Side-chain changes in a minibinder against a bacterial trehalase

Target, a bacterial trehalase (possibly a single domain of it): MTHLKNAKYTMPLREEGFIGLGDYAAIGEGRSVALIAPDGSIDWWGAPNLDSPPLFDRLLDPTIGGFFSLTPAVDYTVTRAYREDSNVLETRFETDDGAVLLTESINSTLAGRLPWSELARRLEGVRGTVPFRLHLRFGTMIETPIALAVRHL

Starting binder, 92 residues: SSSNRLYLIAGKIENLFIIPGVYGDSEDGRQDFALLILDDDSEKFVRITIKDDDGDDAEEEFIEAFREAIKDFSDDEQEAAERMLERFLEWL

Folding the sequences together gives this model.
Amino acid sequence: MTHLKNAKYTMPLREEGFIGLGDYAAIGEGRSVALIAPDGSIDWWGAPNLDSPPLFDRLLDPTIGGFFSLTPAVDYTVTRAYREDSNVLETRFETDDGAVLLTESINSTLAGRLPWSELARRLEGVRGTVPFRLHLRFGTMIETPIALAVRHL
Amino acid sequence: SSSNRLYLIAGKIENLFIIPGVYGDSEDGRQDFALLILDDDSEKFVRITIKDDDGDDAEEEFIEAFREAIKDFSDDEQEAAERMLERFLEWL
């Protein structure tokens, strides 16, 4: 399990696209794992199994690697903790104008004969208003080059 | 309008990737839905958004759009997608 830090971060959190490996939080349940940066970016997700080609792989290649980020569009500080000794990661973003809570987990199971993995991301307002960006870029193992960016208020 | 929530569930089956999502405005109870599907084998990408406006039931419209989008998947893939839809809707 990745050790979570109580450090405060401001944007940008990355040096030449990299974040130190010790700053990633892991979620998963033994079959599938995702690694989540303090800025709300999933930079690695092996799914549906640990040894599956990663859907997101910015962890290894900050220039062309895929990621699934859900991050404030303004400067923030962040704290993280797992909920009640579980695989549910809670990330709290604080900004000048508000705060939000990001909650994340993975479930893996079977759907008939198929291995199945689900990654849930829930963003809920705590106080005020925080502008957010959703940005999804598929990893280098995905042959369809697609990026999606969405702003939510 | 001040508080909002966003829920996304990303499901992965082999080379098929499905994300249903919902964005809610707690002030007026509206729910906007989105669906993203990537099938890397066929290089097919689907993006659908459904806004909750007056006169329409956005949840029912989303369910219809979801089922139309997966109709050409294999039987096992459709079953998995339907189970994910059920879990997604229970969250609402």

The binder's first strand pairs with the target strand running from Ser117 to Gly125. On one side lies a hydrophobic target surface that includes Trp45, Phe68, Leu70 and Phe138. On the other, the binder's second helix meets target Trp116, Glu118 and Arg122. All structures and binding effects here are model predictions, not experimental findings. Each candidate is built from and compared with the baseline, the best design up to that point.

1. Asn4Tyr and Gly11Phe change the binder's first strand, where Asn4 makes a backbone hydrogen bond to target Gly125 and Gly11 only grazes Trp116 to Glu118. I'd call the pair a loser for predicted binding, and the baseline stands. Tyr4 keeps the bond and reaches target Leu153, while Phe11 packs against Trp116 and Glu118. However, binder Asp76 and Trp91 lose their target contacts, suggesting that added bulk displaces the helix.

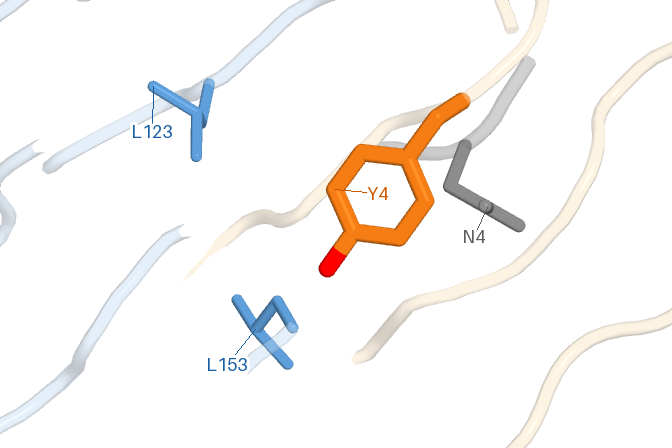
Asn4Tyr beside target Leu123 and Leu153, with the old side chain gray, the new one orange and target residues blue. Throughout, dashed lines are the polar contacts of just the one model drawn; the text follows the consensus of the predictions, so the two can differ.

2. Ala10Gly alters a first-strand residue resting on target Trp45, and Arg83Phe a helix residue that brushes Leu110 and Ala111. When the pair is modeled, the complex is greatly destabilized, so both are dropped. Gly10 keeps its backbone bond to target Leu119 but loses Trp45, and Phe83 gains Trp116 as binder Ala80 loses it. Removing the methyl group plausibly leaves a gap and loosens the strand.

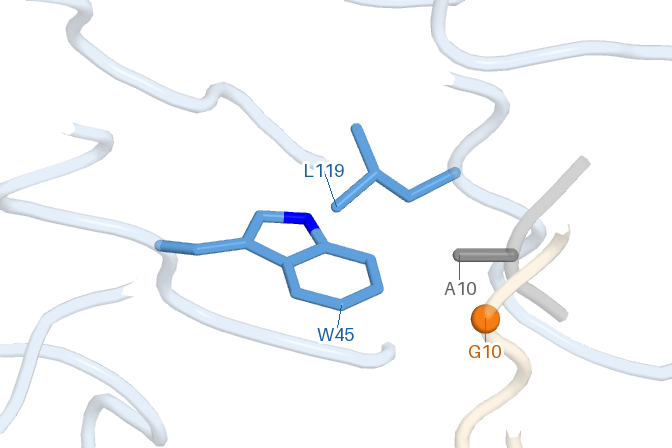
Ala10Gly with target Trp45 and Leu119.

3. Here Ile9Leu and Ile19Phe are examined. In the first and second strands, these isoleucines touch target Glu118 and Phe68, respectively. Predicted binding is enhanced, and the candidate becomes the baseline. Leu9 adds target Ala120, Phe19 trades Phe68 for Leu136, and binder Leu38 gains Ile142 and Ile146. The new shapes probably fill the hydrophobic surface better, though their contributions cannot be separated.

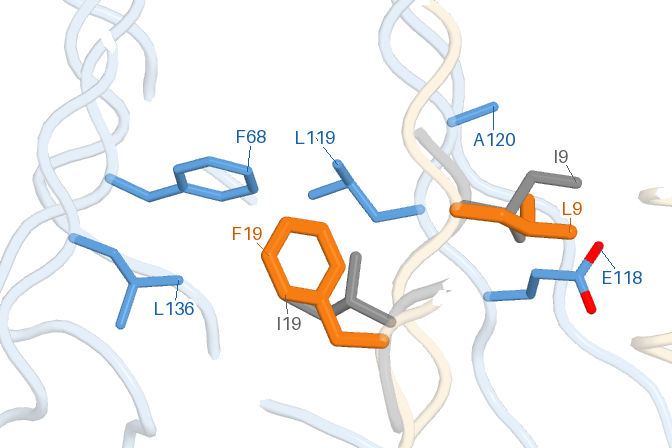
Ile9Leu and Ile19Phe among target Phe68, Glu118, Leu119, Ala120 and Leu136.

4. Ser2Ile changes a loop residue that touches target Arg127 and bonds to the Gly128 backbone, while Ala10Arg replaces the methyl group against Trp45. I'd call this candidate a heavy loser for predicted binding, and it is discarded. The model finds no reliable placement for it. A long, charged arginine probably cannot fit where alanine sat, although Ile2 may contribute.

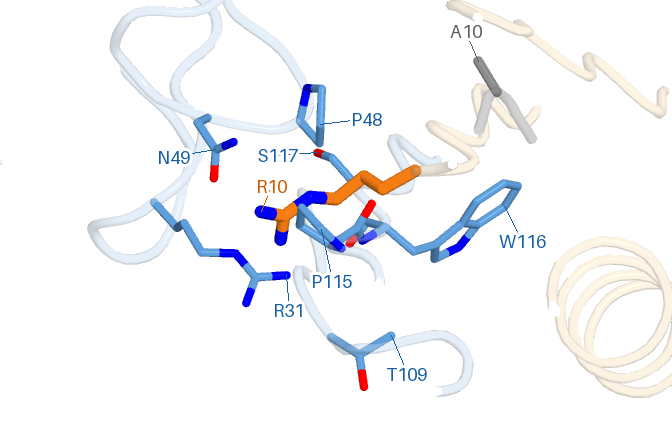
Ala10Arg overlaid on the baseline pose, near target Pro48, Pro115, Trp116 and Ser117.

5. Tyr7Asp replaces a first-strand ring lying against target Arg122, and Asp76Glu lengthens a helix residue touching Leu114. Modeling them destabilizes the complex severely, and neither is kept. The binding geometry becomes uncertain, so new contacts cannot be assigned. Aspartate could in principle pair with arginine, but it lacks the ring's packing surface and forms strands poorly, which may explain the result.

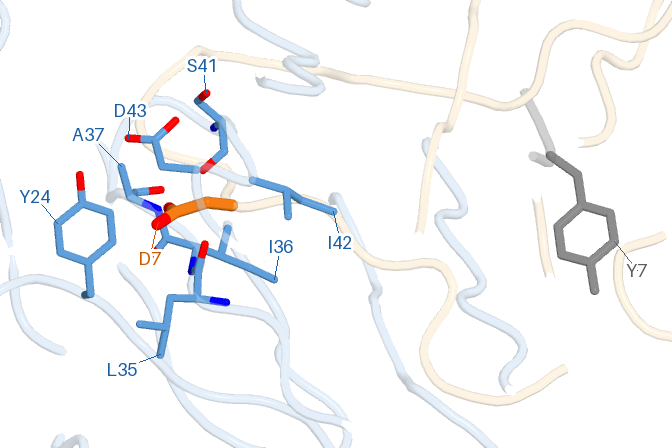
Tyr7Asp overlaid on the baseline pose, with target residues including Tyr24, Leu35, Ile36 and Asp43.

6. Here Ser2Glu and Phe45Tyr are examined. Ser2 contacts target Arg127 and Gly128, and Phe45, in the fourth strand, covers Phe138 and Ile146. Predicted binding is essentially unaffected, so the baseline remains. Glu2 lies against target Val126 and Arg127 without the Gly128 bond, and Tyr45 only skims Thr144. Binder Leu36 takes over Phe138 and Ile146, perhaps compensating.

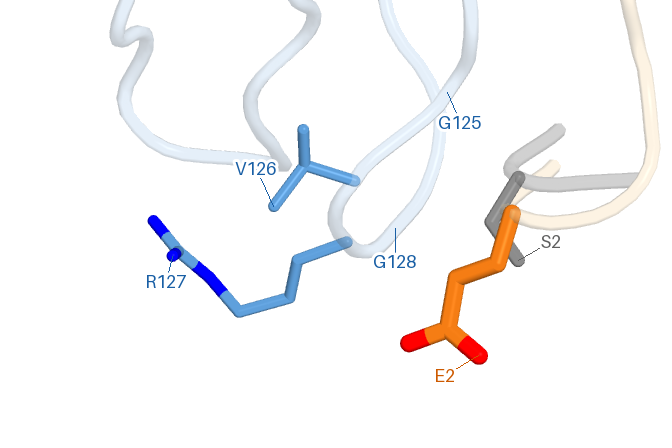
Ser2Glu alongside target Gly125, Val126, Arg127 and Gly128.

7. Ser2Ala trims the loop residue by target Arg127 and Gly128. Lys12Trp replaces a first-strand lysine that packs against target Ala47 and hydrogen-bonds to its backbone. I'd call the combination a major loser for predicted binding, and it is set aside. Ala2 loses its contacts apart from a graze with Gly125. Trp12 spreads across target residues including Trp45, Pro48 and Leu119 but gives up the Ala47 bond, while binder Leu6 and Leu38 lose packing. The extra surface apparently fails to repay these losses.

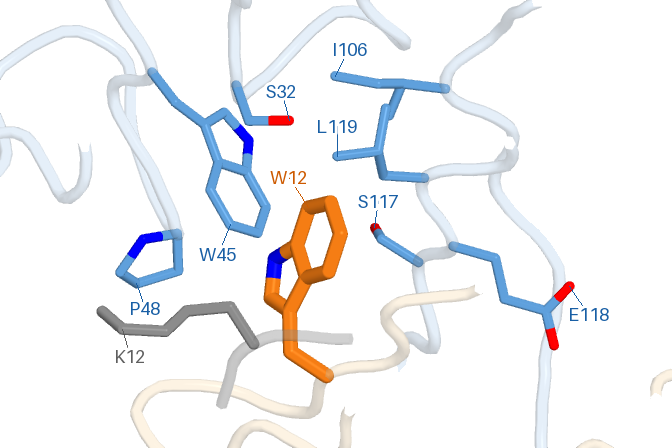
Lys12Trp among target Trp45, Pro48, Ile106, Ser117 and Leu119.

8. Ser26Leu changes a loop residue with no lasting target contact, and Ala80Gly shortens a helix residue against target Trp116. When both are modeled, the complex is stabilized, and they enter the baseline. Leu26 stays clear of the target, Gly80 only brushes Ala111 and Trp116, and binder Glu79 gains Ala111. The helix may settle closer, but the contacts do not clearly explain the gain.

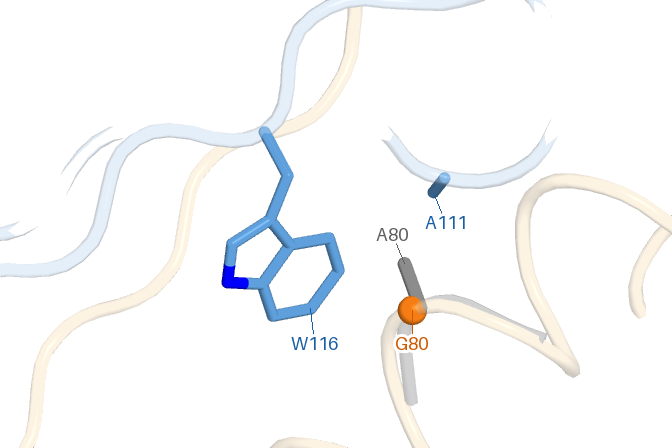
Ala80Gly next to target Ala111 and Trp116.

9. Here Lys44Leu and Glu79Tyr are examined. Lys44, in the fourth strand, lightly touches target Thr144, while Glu79 in the helix packs against Ala111 and bonds to the Gly112 backbone. Predicted binding is sharply diminished, and both are rejected. No dependable complex emerges. Losing the glutamate's grip on the target loop is a possible cause, but Leu44 cannot be excluded.

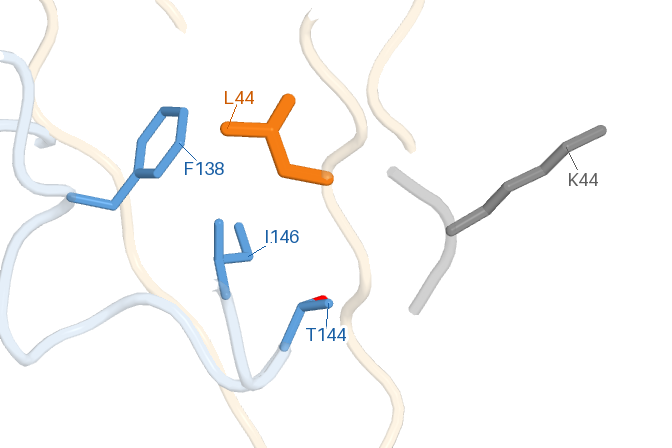
Lys44Leu overlaid on the baseline pose, near target Phe138, Thr144 and Ile146.

10. Leu9Ile reverts the residue touching target Glu118 and Ala120, and Arg47Trp changes a fourth-strand residue just reaching Ala149. I'd call these a loser for predicted binding, leaving the baseline intact. Trp47 packs against Ala149, but Ile9 loses Ala120, and binder Leu8, Phe45 and Glu79 each shed packing. Together with candidate 3, this suggests that leucine fits position 9 better, though neither comparison isolates it.

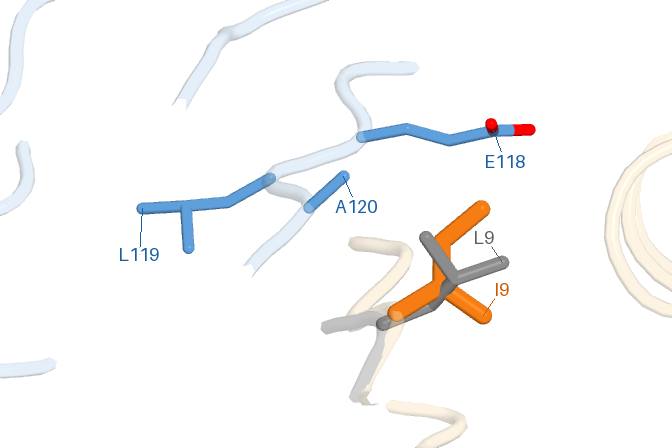
Leu9Ile with target Glu118, Leu119 and Ala120.

11. Gly24Glu alters a second-strand residue without steady target contact, and Asp76Ser a helix residue against target Ala111 and Leu114. In the model the complex is stabilized, and both changes are carried forward. Glu24 makes no consistent contact, whereas Ser76 hydrogen-bonds to the Ala111 backbone. A small, neutral hydroxyl may suit this loop better than a carboxylate, and replacing glycine may also steady the binder's strand.

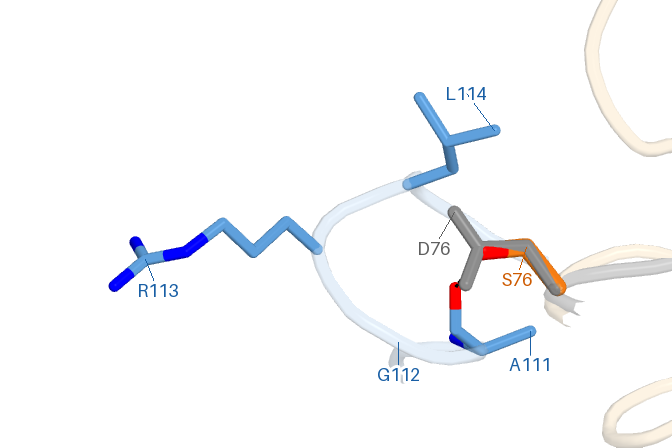
Asp76Ser beside target Ala111, Gly112, Arg113 and Leu114.

12. Here Arg5Asn and Ile13Arg, both in the first strand, are examined. Arg5 lies against target Glu124, and Ile13 against Leu114 and Trp116. Predicted binding is greatly diminished, so the baseline is retained. The model cannot settle on a binding arrangement. Arg13 would bring charge to a hydrophobic patch, and Asn5 would remove a charge complementary to Glu124. Either could be responsible.

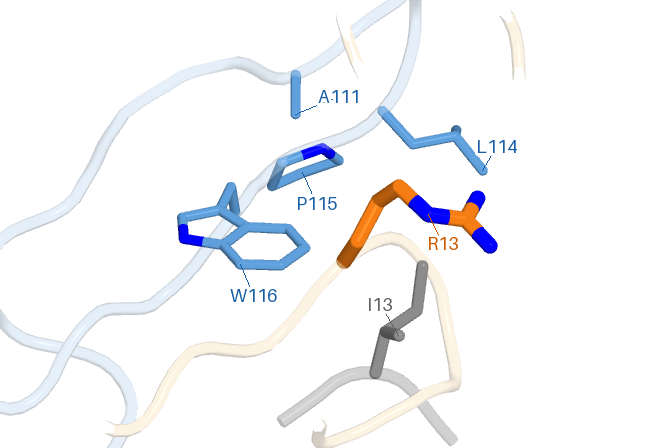
Ile13Arg near target Ala111, Leu114, Pro115 and Trp116.

13. Tyr7Phe removes the hydroxyl from a residue that both packs against and hydrogen-bonds to target Arg122. Thr49Pro changes a fourth-strand residue with no stable target contact. I'd call this pair a substantial loser for predicted binding, and it is not adopted. Phe7 keeps the packing without the bond, and Pro49 stays off the target. The missing bond may matter, but proline could also distort the binder's sheet, consistent with shifted contacts at binder Phe17 and Phe19.

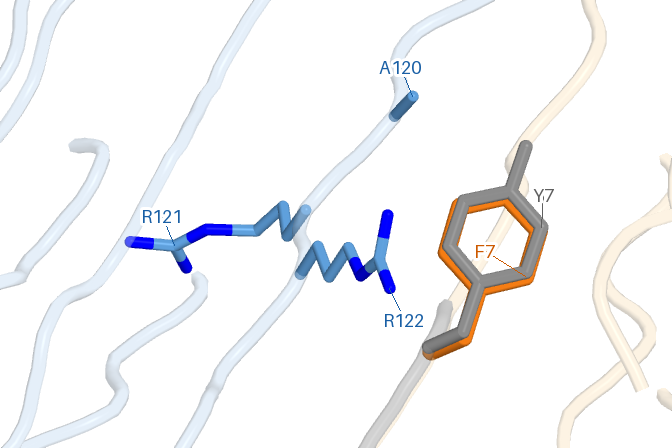
Tyr7Phe with target Ala120, Arg121 and Arg122.

14. Arg5Asn, at the contact with target Glu124, is combined with Ser76Asp, at the hydrogen bond to Ala111. When these are modeled, the complex is strongly destabilized, and the baseline holds. Asn5 still touches Glu124, while Asp76 returns to Leu114 without the bond. Binder Ser2 and Leu6 also lose contacts. The result fits a preference for serine at 76, although the loss of Arg5's charge may share the blame.

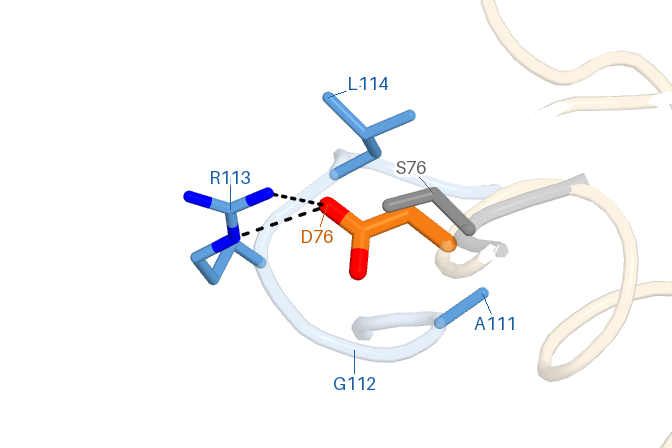
Ser76Asp beside target Ala111, Gly112, Arg113 and Leu114.

15. Here Leu6Tyr and Ile13Arg are examined. In the first strand, Leu6 nestles among target Leu70, Leu123 and Leu153, and Ile13 contacts Leu114 and Trp116. Predicted binding is severely diminished, and neither change is retained. No credible docked structure results, and tyrosine may be too large and polar for the leucine cluster. Both candidates containing Arg13 lack a reliable pose, whereas Asn5 keeps one in candidate 14, which casts suspicion on Arg13.

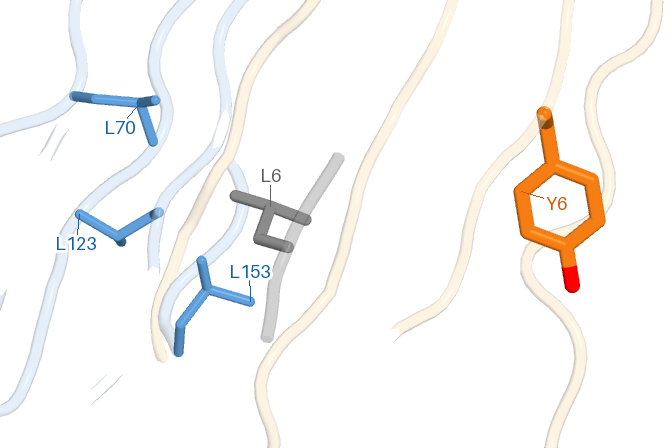
Leu6Tyr overlaid on the baseline pose, among target Leu70, Leu123 and Leu153.

Candidate 11 is the best design overall, carrying Ile9Leu, Ile19Phe, Gly24Glu, Ser26Leu, Asp76Ser and Ala80Gly. Its predicted binding is far better than that of the starting binder, and its interface is modeled with confidence.

Final binder: SSSNRLYLLAGKIENLFIFPGVYEDLEDGRQDFALLILDDDSEKFVRITIKDDDGDDAEEEFIEAFREAIKDFSDSEQEGAERMLERFLEWL

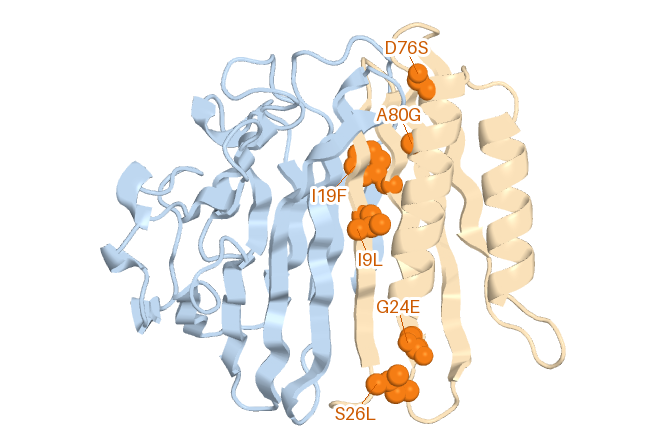
The final complex, with the target pale blue, the binder pale orange and side chains that differ from the start as orange spheres.

The predictions favor a binder strand paired with target Ser117 to Gly125 through binder positions 4, 6, 8, 10 and 12. Because every candidate carries paired changes, individual side-chain preferences remain inferences. The favored strand has leucines at 6 and 8 against target Leu70 and its neighbors, alanine at 10 against Trp45, and lysine at 12 bonding to Ala47. Its other face offers Arg5 to Glu124, Tyr7 to Arg122, Leu9 to Ala120, and Ile13 to Leu114 and Trp116.

Beyond that strand, hydrophobic binder residues Phe17, Phe19, Leu38 and Phe45 cover the target surface around Leu136, Phe138, Ile142 and Ile146. The helix does best with small residues at 76 and 80, Glu79 bonding to target Gly112, and Arg87 forming a salt bridge with Glu118. The predictions disfavor bulky replacements along the paired strand, charge at 10 or 13, glycine at 10, proline in the binder's sheet, and giving up the side-chain hydrogen bonds at 7, 12, 76 and 79.